Researcher: The binder covers a patch of strands and loops on ADP-ribosyl-(dinitrogen reductase) hydrolase from Gammaproteobacteria. It is an antibody Fv, numbered sequentially along each chain.

Target: MLEITDKIREKLKNKHNVSENMVREAFANRQGCFLKDQREKHGTIPPTHWFVSETDNGIKLKVCFIHLDGVFYIKTAYRANLSEQRIYEKYGS

Starting heavy and light chains: VH: QVQLVQSGAEVKKPGSSVKVSCKASGGTLRNYKVSWVRQAPGQGLEWMGGIIRIVDKINYAQKFQGRVTITADESTSTAYMELSSLRSEDTAVYYCARNRLNPLNPGGPRFSGMGIWGQGTTVTVSS VL: QSALTQPASVSASPGQSITISCTGTSSNIGGYTFVSWYQQHPGKAPKLLIFDVSKRPSGVSHRFSGSKSGNTASLTISGLQAEDEADYYCASREGVNVWVFGTGTKVTVL

Modeller: Nothing here comes from an assay; every structure and effect on binding is a model's prediction. Heavy CDR-H2 covers the target's Ile66, Leu68 and Tyr73 and forms salt bridges with its Glu3 and Lys7. CDR-H3 spans the target loops carrying Ile45, Pro46 and Asp69, and light Arg93 pairs with that aspartate.

Researcher: Would ordering heavy L101I with G107V give me a better binder than I have now?

Modeller: No, a worse one is predicted. In CDR-H3, Leu101 rests against target Ile45 and Gly107 grazes target His67. Both replacements branch near the backbone, which might constrain the loop, but the mutant cannot be placed reliably enough to tell.

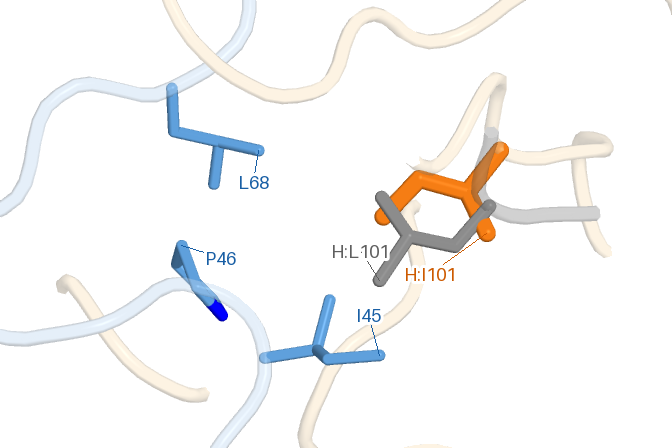
Heavy L101I near target Ile45, Pro46 and Leu68, with the old side chain gray, the new one orange and target residues blue. Only one of the repeated predictions is pictured each time, with dashes for its possible hydrogen bonds; only those that persist from model to model count as bonds in the text.

Researcher: Judge heavy N31K with light N97F: does binding drop?

Modeller: No, it is expected to hold steady. In CDR-H1, Lys31 still touches target Ile45 but lacks asparagine's hydrogen bond to its backbone. In CDR-L3, Phe97 trades a hydrogen bond to target Tyr73 for contact with Met1 and Val71, which may compensate. The parent sequence stays.

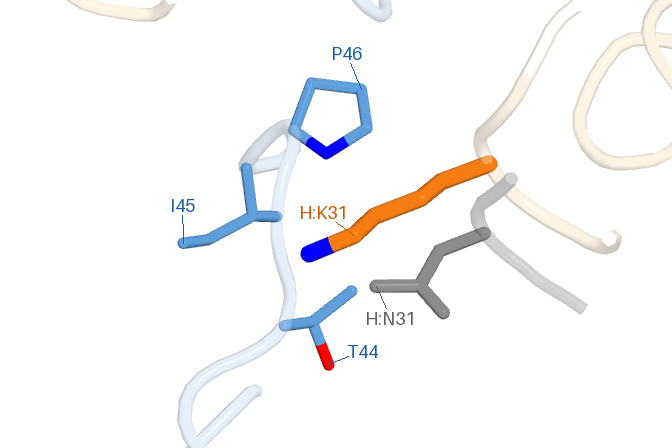
Heavy N31K near target Thr44, Ile45 and Pro46.

Researcher: True or false: heavy L101I with P109S strengthens binding.

Modeller: False; predicted binding gets weaker. Besides Leu101's contact, this alters Pro109, which lies against target Pro46 and makes a backbone hydrogen bond with Asp69. The mutant's position is uncertain, so contacts cannot explain the loss.

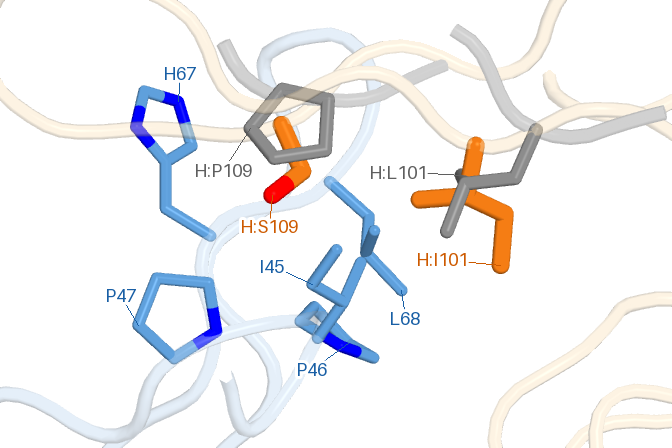
Heavy P109S and L101I near target Ile45, Pro46, His67 and Leu68.

Researcher: Evaluate heavy V55Q, L101Y, P103N and F111S: better, worse or equivalent?

Modeller: Far worse, by prediction. In the parent sequence, Val55 covers target Ile66 and Tyr73, Leu101 and Pro103 meet Ile45, and Phe111 covers Leu68 and Asp69. No dependable arrangement emerges, but more polar side chains plausibly suit this largely hydrophobic surface poorly.

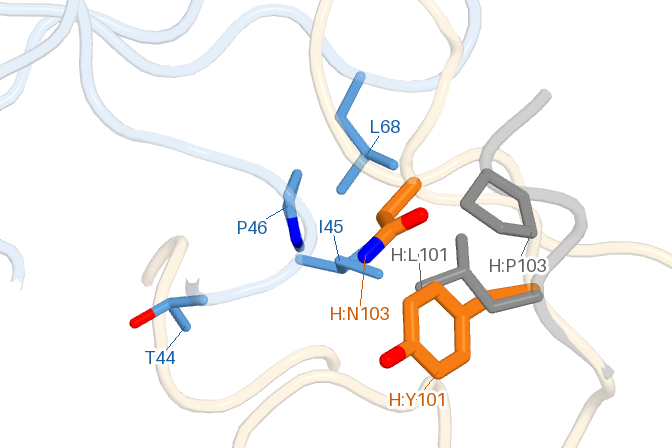
Heavy L101Y and P103N, laid onto the parent's pose, near target Thr44, Ile45, Pro46 and Leu68.

Researcher: Is heavy P103Q with G108S worth pursuing?

Modeller: Yes, it is predicted to bind better and becomes the parent sequence. Gly108 had no steady contact, whereas Ser108 touches and hydrogen-bonds to target His67. Gln103 only brushes target Ile45, and heavy Leu101 loses it, but heavy Ile54 and Pro109 gain target Pro46 and Pro47, respectively. A small hydroxyl probably suits the histidine, though neither replacement is isolated.

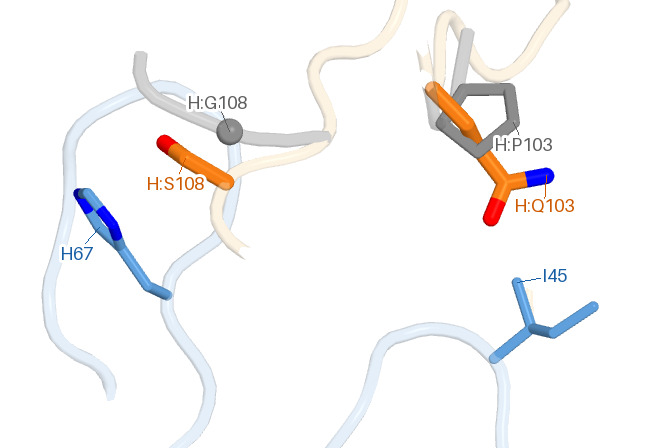
Heavy G108S and P103Q near target Ile45 and His67.

Researcher: Would heavy V55I with P109D give me a better binder?

Modeller: No, a much worse one is expected, with no trustworthy placement. Isoleucine adds bulk where Val55 meets target Ile66 and Tyr73. Aspartate brings charge where Pro109 meets target Pro46, Pro47 and Leu68, near acidic Asp69. Either could be costly.

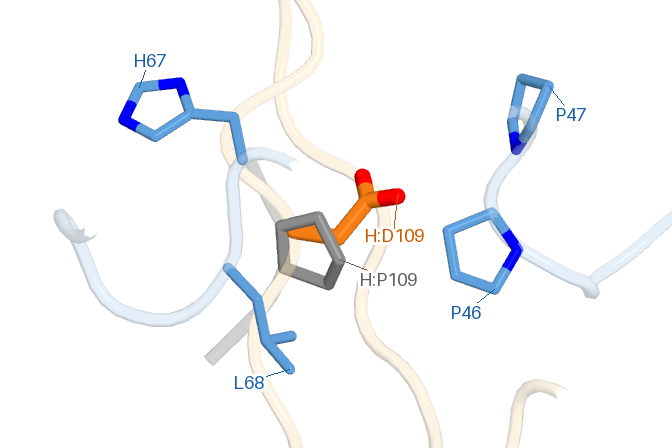
Heavy P109D near target Pro46, Pro47, His67 and Leu68.

Researcher: Judge heavy I54Y, G107V, S108N and P109V: does binding drop?

Modeller: Yes, it drops in the model. Val107 engages target Phe34, His49 and His67, and Val109 adds a backbone bond to His67. However, Asn108 lacks serine's hydrogen bond to His67, and Tyr54 loses isoleucine's backbone bond to target Lys75. Those losses may outweigh the gains.

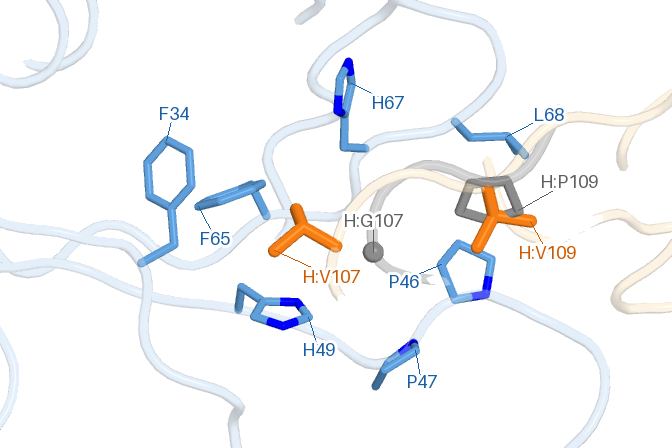
Heavy P109V and G107V near target Phe34, Pro46, His49, His67 and Leu68.

Researcher: True or false: heavy I52N with K57R strengthens binding.

Modeller: False; computed binding gets much weaker. In CDR-H2, Ile52 covers target Leu68, while Lys57 touches Tyr73 and pairs with Glu3. Arginine keeps the charge, so a polar asparagine beside leucine is my suspect, but the mutant's geometry is too uncertain to confirm that.

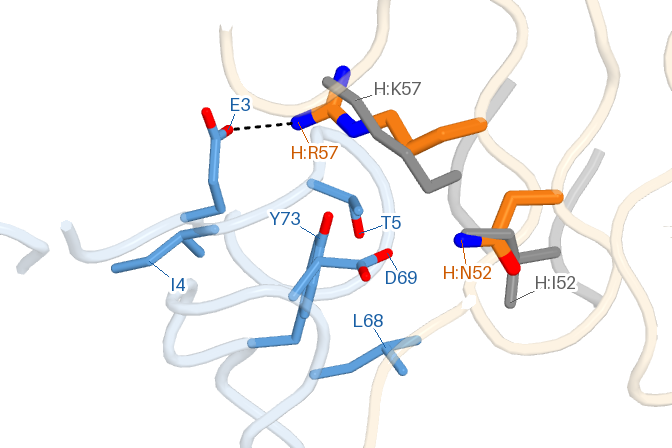
Heavy K57R and I52N near target Glu3, Leu68 and Tyr73.

Researcher: Evaluate heavy G107V with P109S.

Modeller: A far better binder is predicted, and it becomes the parent sequence. Where glycine only skimmed the target, Val107 nestles against Phe34, His49 and Phe65. Ser109 gives up proline's nonpolar contacts but bonds to the backbones of both His67 and Asp69, plausibly because serine has the backbone NH that proline lacks. Heavy Leu101 also meets target Ile45 and Pro46. Both replacements appeared in losing mutants, so context seems to matter.

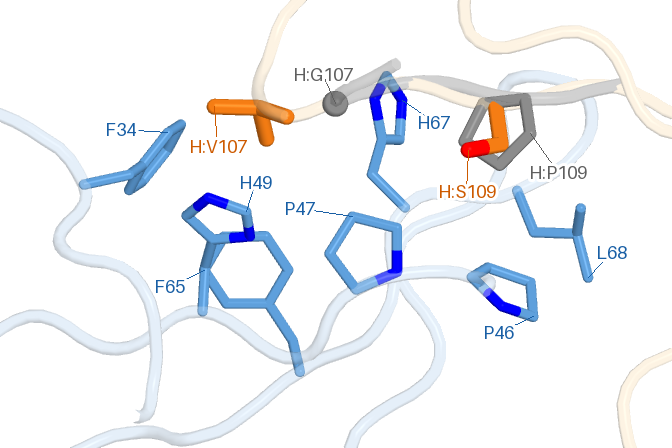
Heavy P109S and G107V near target Phe34, His49, Phe65, His67 and Leu68.

Researcher: Is heavy V55K with light R93Y worth pursuing?

Modeller: No, it is predicted to bind far worse, and its docking is unresolved. Lysine puts a charge where Val55 meets target Ile66 and Tyr73, and tyrosine cannot reproduce Arg93's salt bridge to target Asp69. Both seem poor chemical matches.

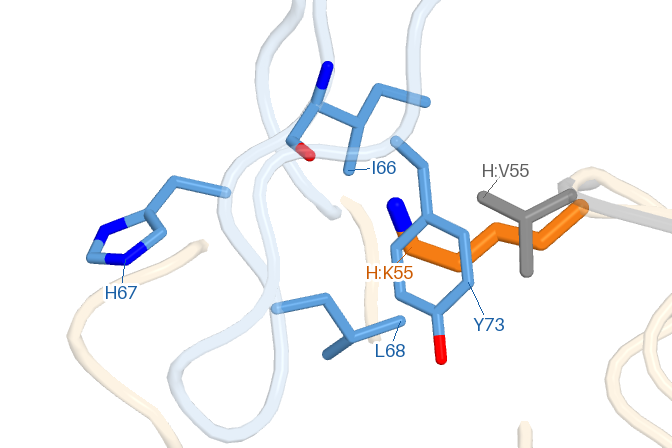
Heavy V55K, laid onto the parent's pose, near target Ile66, Leu68 and Tyr73.

Researcher: Would heavy R100I, L101I, N102I and L104V give me a better binder?

Modeller: Yes, a better one is expected, and all four enter the parent sequence. Ile101 keeps leucine's contacts with target Ile45 and Pro46; the other positions have no steady contact before or after. Heavy Val55 gains target Leu68, Lys57 regains Tyr73, and Gln103 reaches Pro47. The branched side chains may shape CDR-H3 favorably, but direct contacts don't explain the gain.

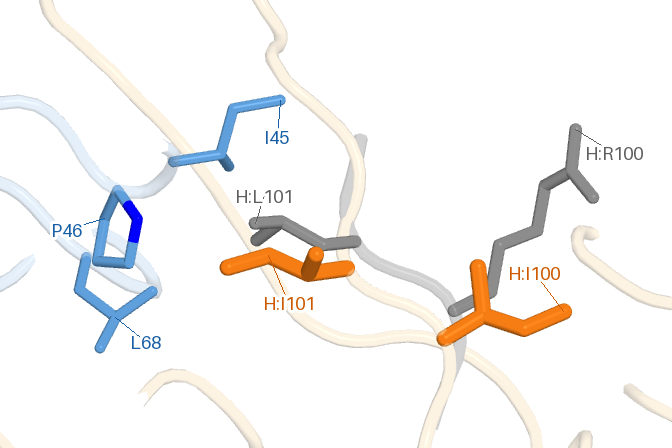
Heavy L101I and R100I near target Ile45, Pro46 and Leu68.

Researcher: Judge heavy K33L, I101L and V107F with light N97G: does binding drop?

Modeller: Yes, a drop is predicted. Phe107 keeps target Phe34 and His49 but loses Phe65, and Leu101 keeps Ile45 but loses Pro46. Heavy position 33 stays off the target, and light Gly97 gives up only faint contacts. The larger ring may seat the loop less well.

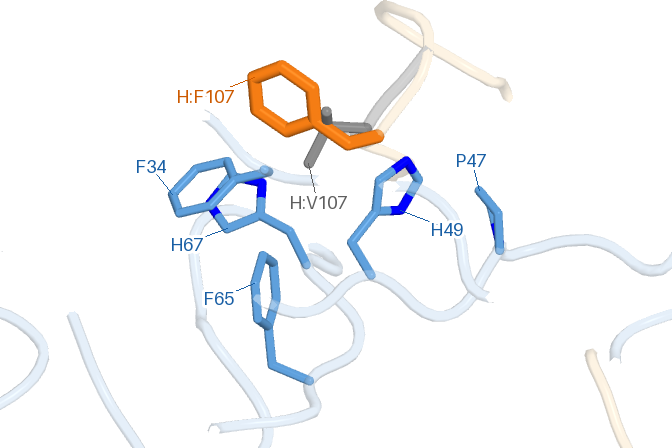
Heavy V107F near target Phe34, His49 and Phe65.

Researcher: True or false: heavy N31K, K57E, P106D and S109V strengthen binding.

Modeller: False; modelled binding gets much weaker. Glu57 turns the salt bridge with target Glu3 into a meeting of like charges, the likeliest cause. Lys31 again loses the bond to Ile45's backbone. Asp106 gains a backbone bond to target His49, and Val109 keeps serine's backbone bonds while adding Leu68, apparently without compensating.

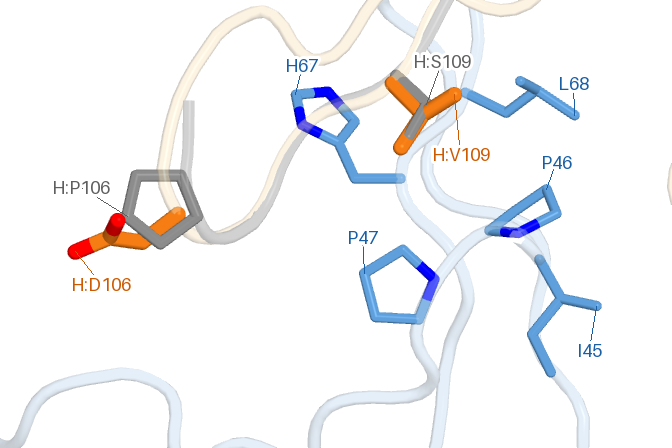
Heavy S109V and P106D near target Pro46, Pro47, His67 and Leu68.

Researcher: Evaluate heavy I52P with S109Y.

Modeller: Far worse, the model predicts. Tyr109 preserves the backbone bonds and adds target Pro47, but Pro52 abandons Leu68. Nearby heavy Ile54 loses target Ile66 and its bond to Lys75, suggesting that proline distorts CDR-H2.

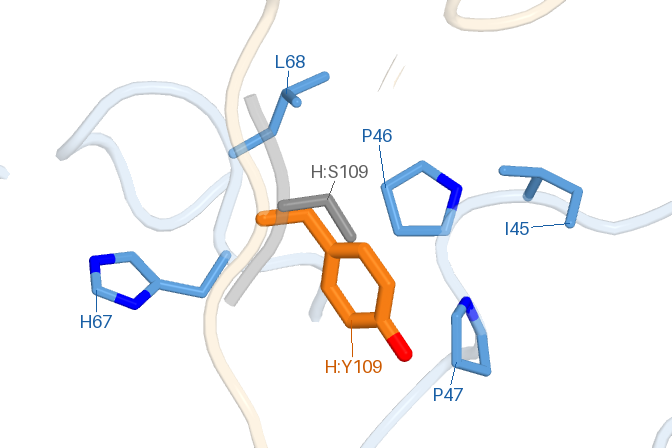
Heavy S109Y near target Pro46, Pro47, His67 and Leu68.

Researcher: Is heavy N31P, Q103K, R110Y and F111N a mutant worth pursuing?

Modeller: No, it is expected to bind worse. Pro31 loses the hydrogen bond to target Ile45, and Lys103 leaves Pro47. Tyr110 touches Asp69 as arginine did. Asn111 adds a hydrogen bond to Asp69 but gives up phenylalanine's contact with Leu68, which may be a poor exchange.

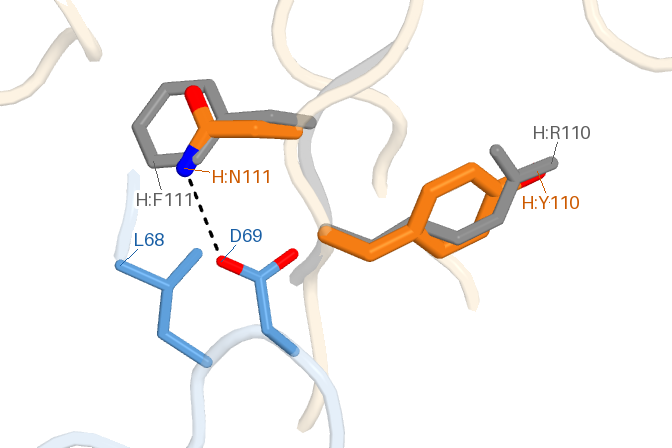
Heavy F111N and R110Y near target Leu68 and Asp69.

Researcher: Would heavy I52V, I58T, V104L and V107F give me a better binder?

Modeller: No, a far worse one is predicted. The shorter Val52 hardly reaches target Leu68. Phe107 adds target His67 and Phe72 but again loses Phe65, while positions 58 and 104 stay off the target. Fit seems to matter more than hydrophobicity alone.

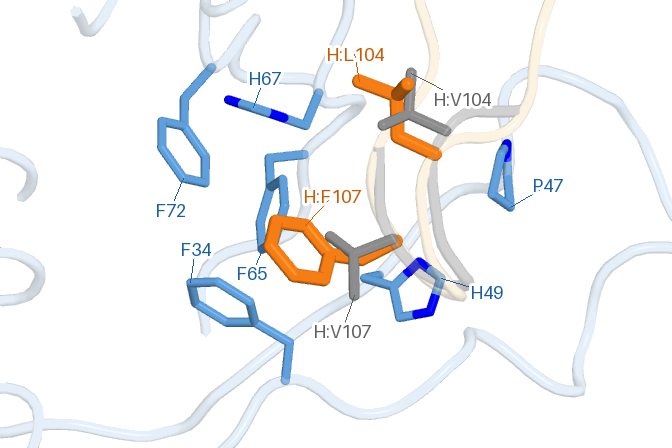
Heavy V107F and V104L near target Phe34, His49, Phe65, His67 and Phe72.

Researcher: Judge heavy S108D with S109T: does binding drop?

Modeller: Yes, computed binding drops. Asp108 keeps the hydrogen bond to target His67, and Thr109 keeps the backbone bonds while adding Leu68. Heavy Ile101 loses target Pro46, but the contacts offer no clear explanation.

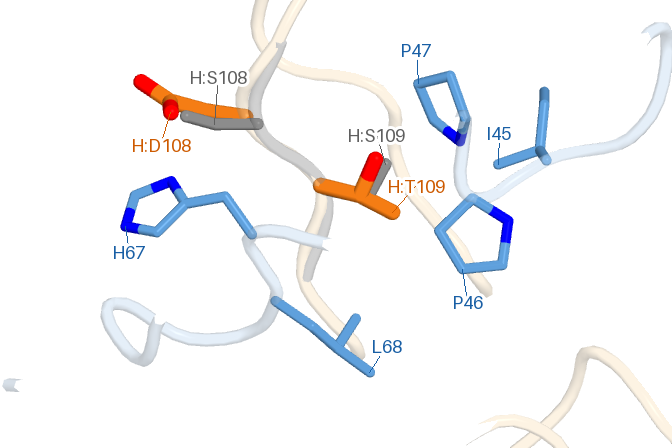
Heavy S109T and S108D near target Pro46, His67 and Leu68.

Researcher: Which design comes out best, and what does this target want?

Modeller: The best carries heavy R100I, L101I, N102I, P103Q, L104V, G107V, G108S and P109S, all in CDR-H3, with the light chain unchanged. It is predicted to bind far better than the start, with a confidently modelled interface.

Final sequence: VH: QVQLVQSGAEVKKPGSSVKVSCKASGGTLRNYKVSWVRQAPGQGLEWMGGIIRIVDKINYAQKFQGRVTITADESTSTAYMELSSLRSEDTAVYYCARNIIIQVNPVSSRFSGMGIWGQGTTVTVSS VL: QSALTQPASVSASPGQSITISCTGTSSNIGGYTFVSWYQQHPGKAPKLLIFDVSKRPSGVSHRFSGSKSGNTASLTISGLQAEDEADYYCASREGVNVWVFGTGTKVTVL

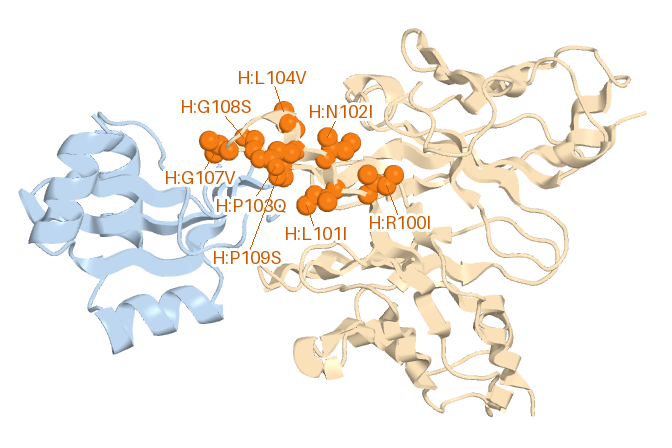
The whole final complex, with the target pale blue, the binder pale orange and side chains that differ from the start as orange spheres.

Modeller: The predictions favor a compact hydrophobic residue at heavy 107 against target Phe34, His49 and Phe65, followed by small serines: Ser108 bonding to His67, and Ser109 pairing with the backbones of His67 and Asp69. They favor nonpolar heavy Ile52, Ile54, Val55 and Phe111 over the target's Ile66, Leu68 and Tyr73 patch, and heavy Ile101 against Ile45 and Pro46. Complementary charges complete the interface: heavy Asp56 with target Lys7, heavy Lys57 with Glu3, and light Arg93 with Asp69.

Since replacements always came in groups, individual preferences remain inferences. The predictions argue against polar or charged side chains on the hydrophobic patch, a shorter residue or proline at heavy 52, an acid at 57, phenylalanine at 107, and anything larger than serine at 108 or 109.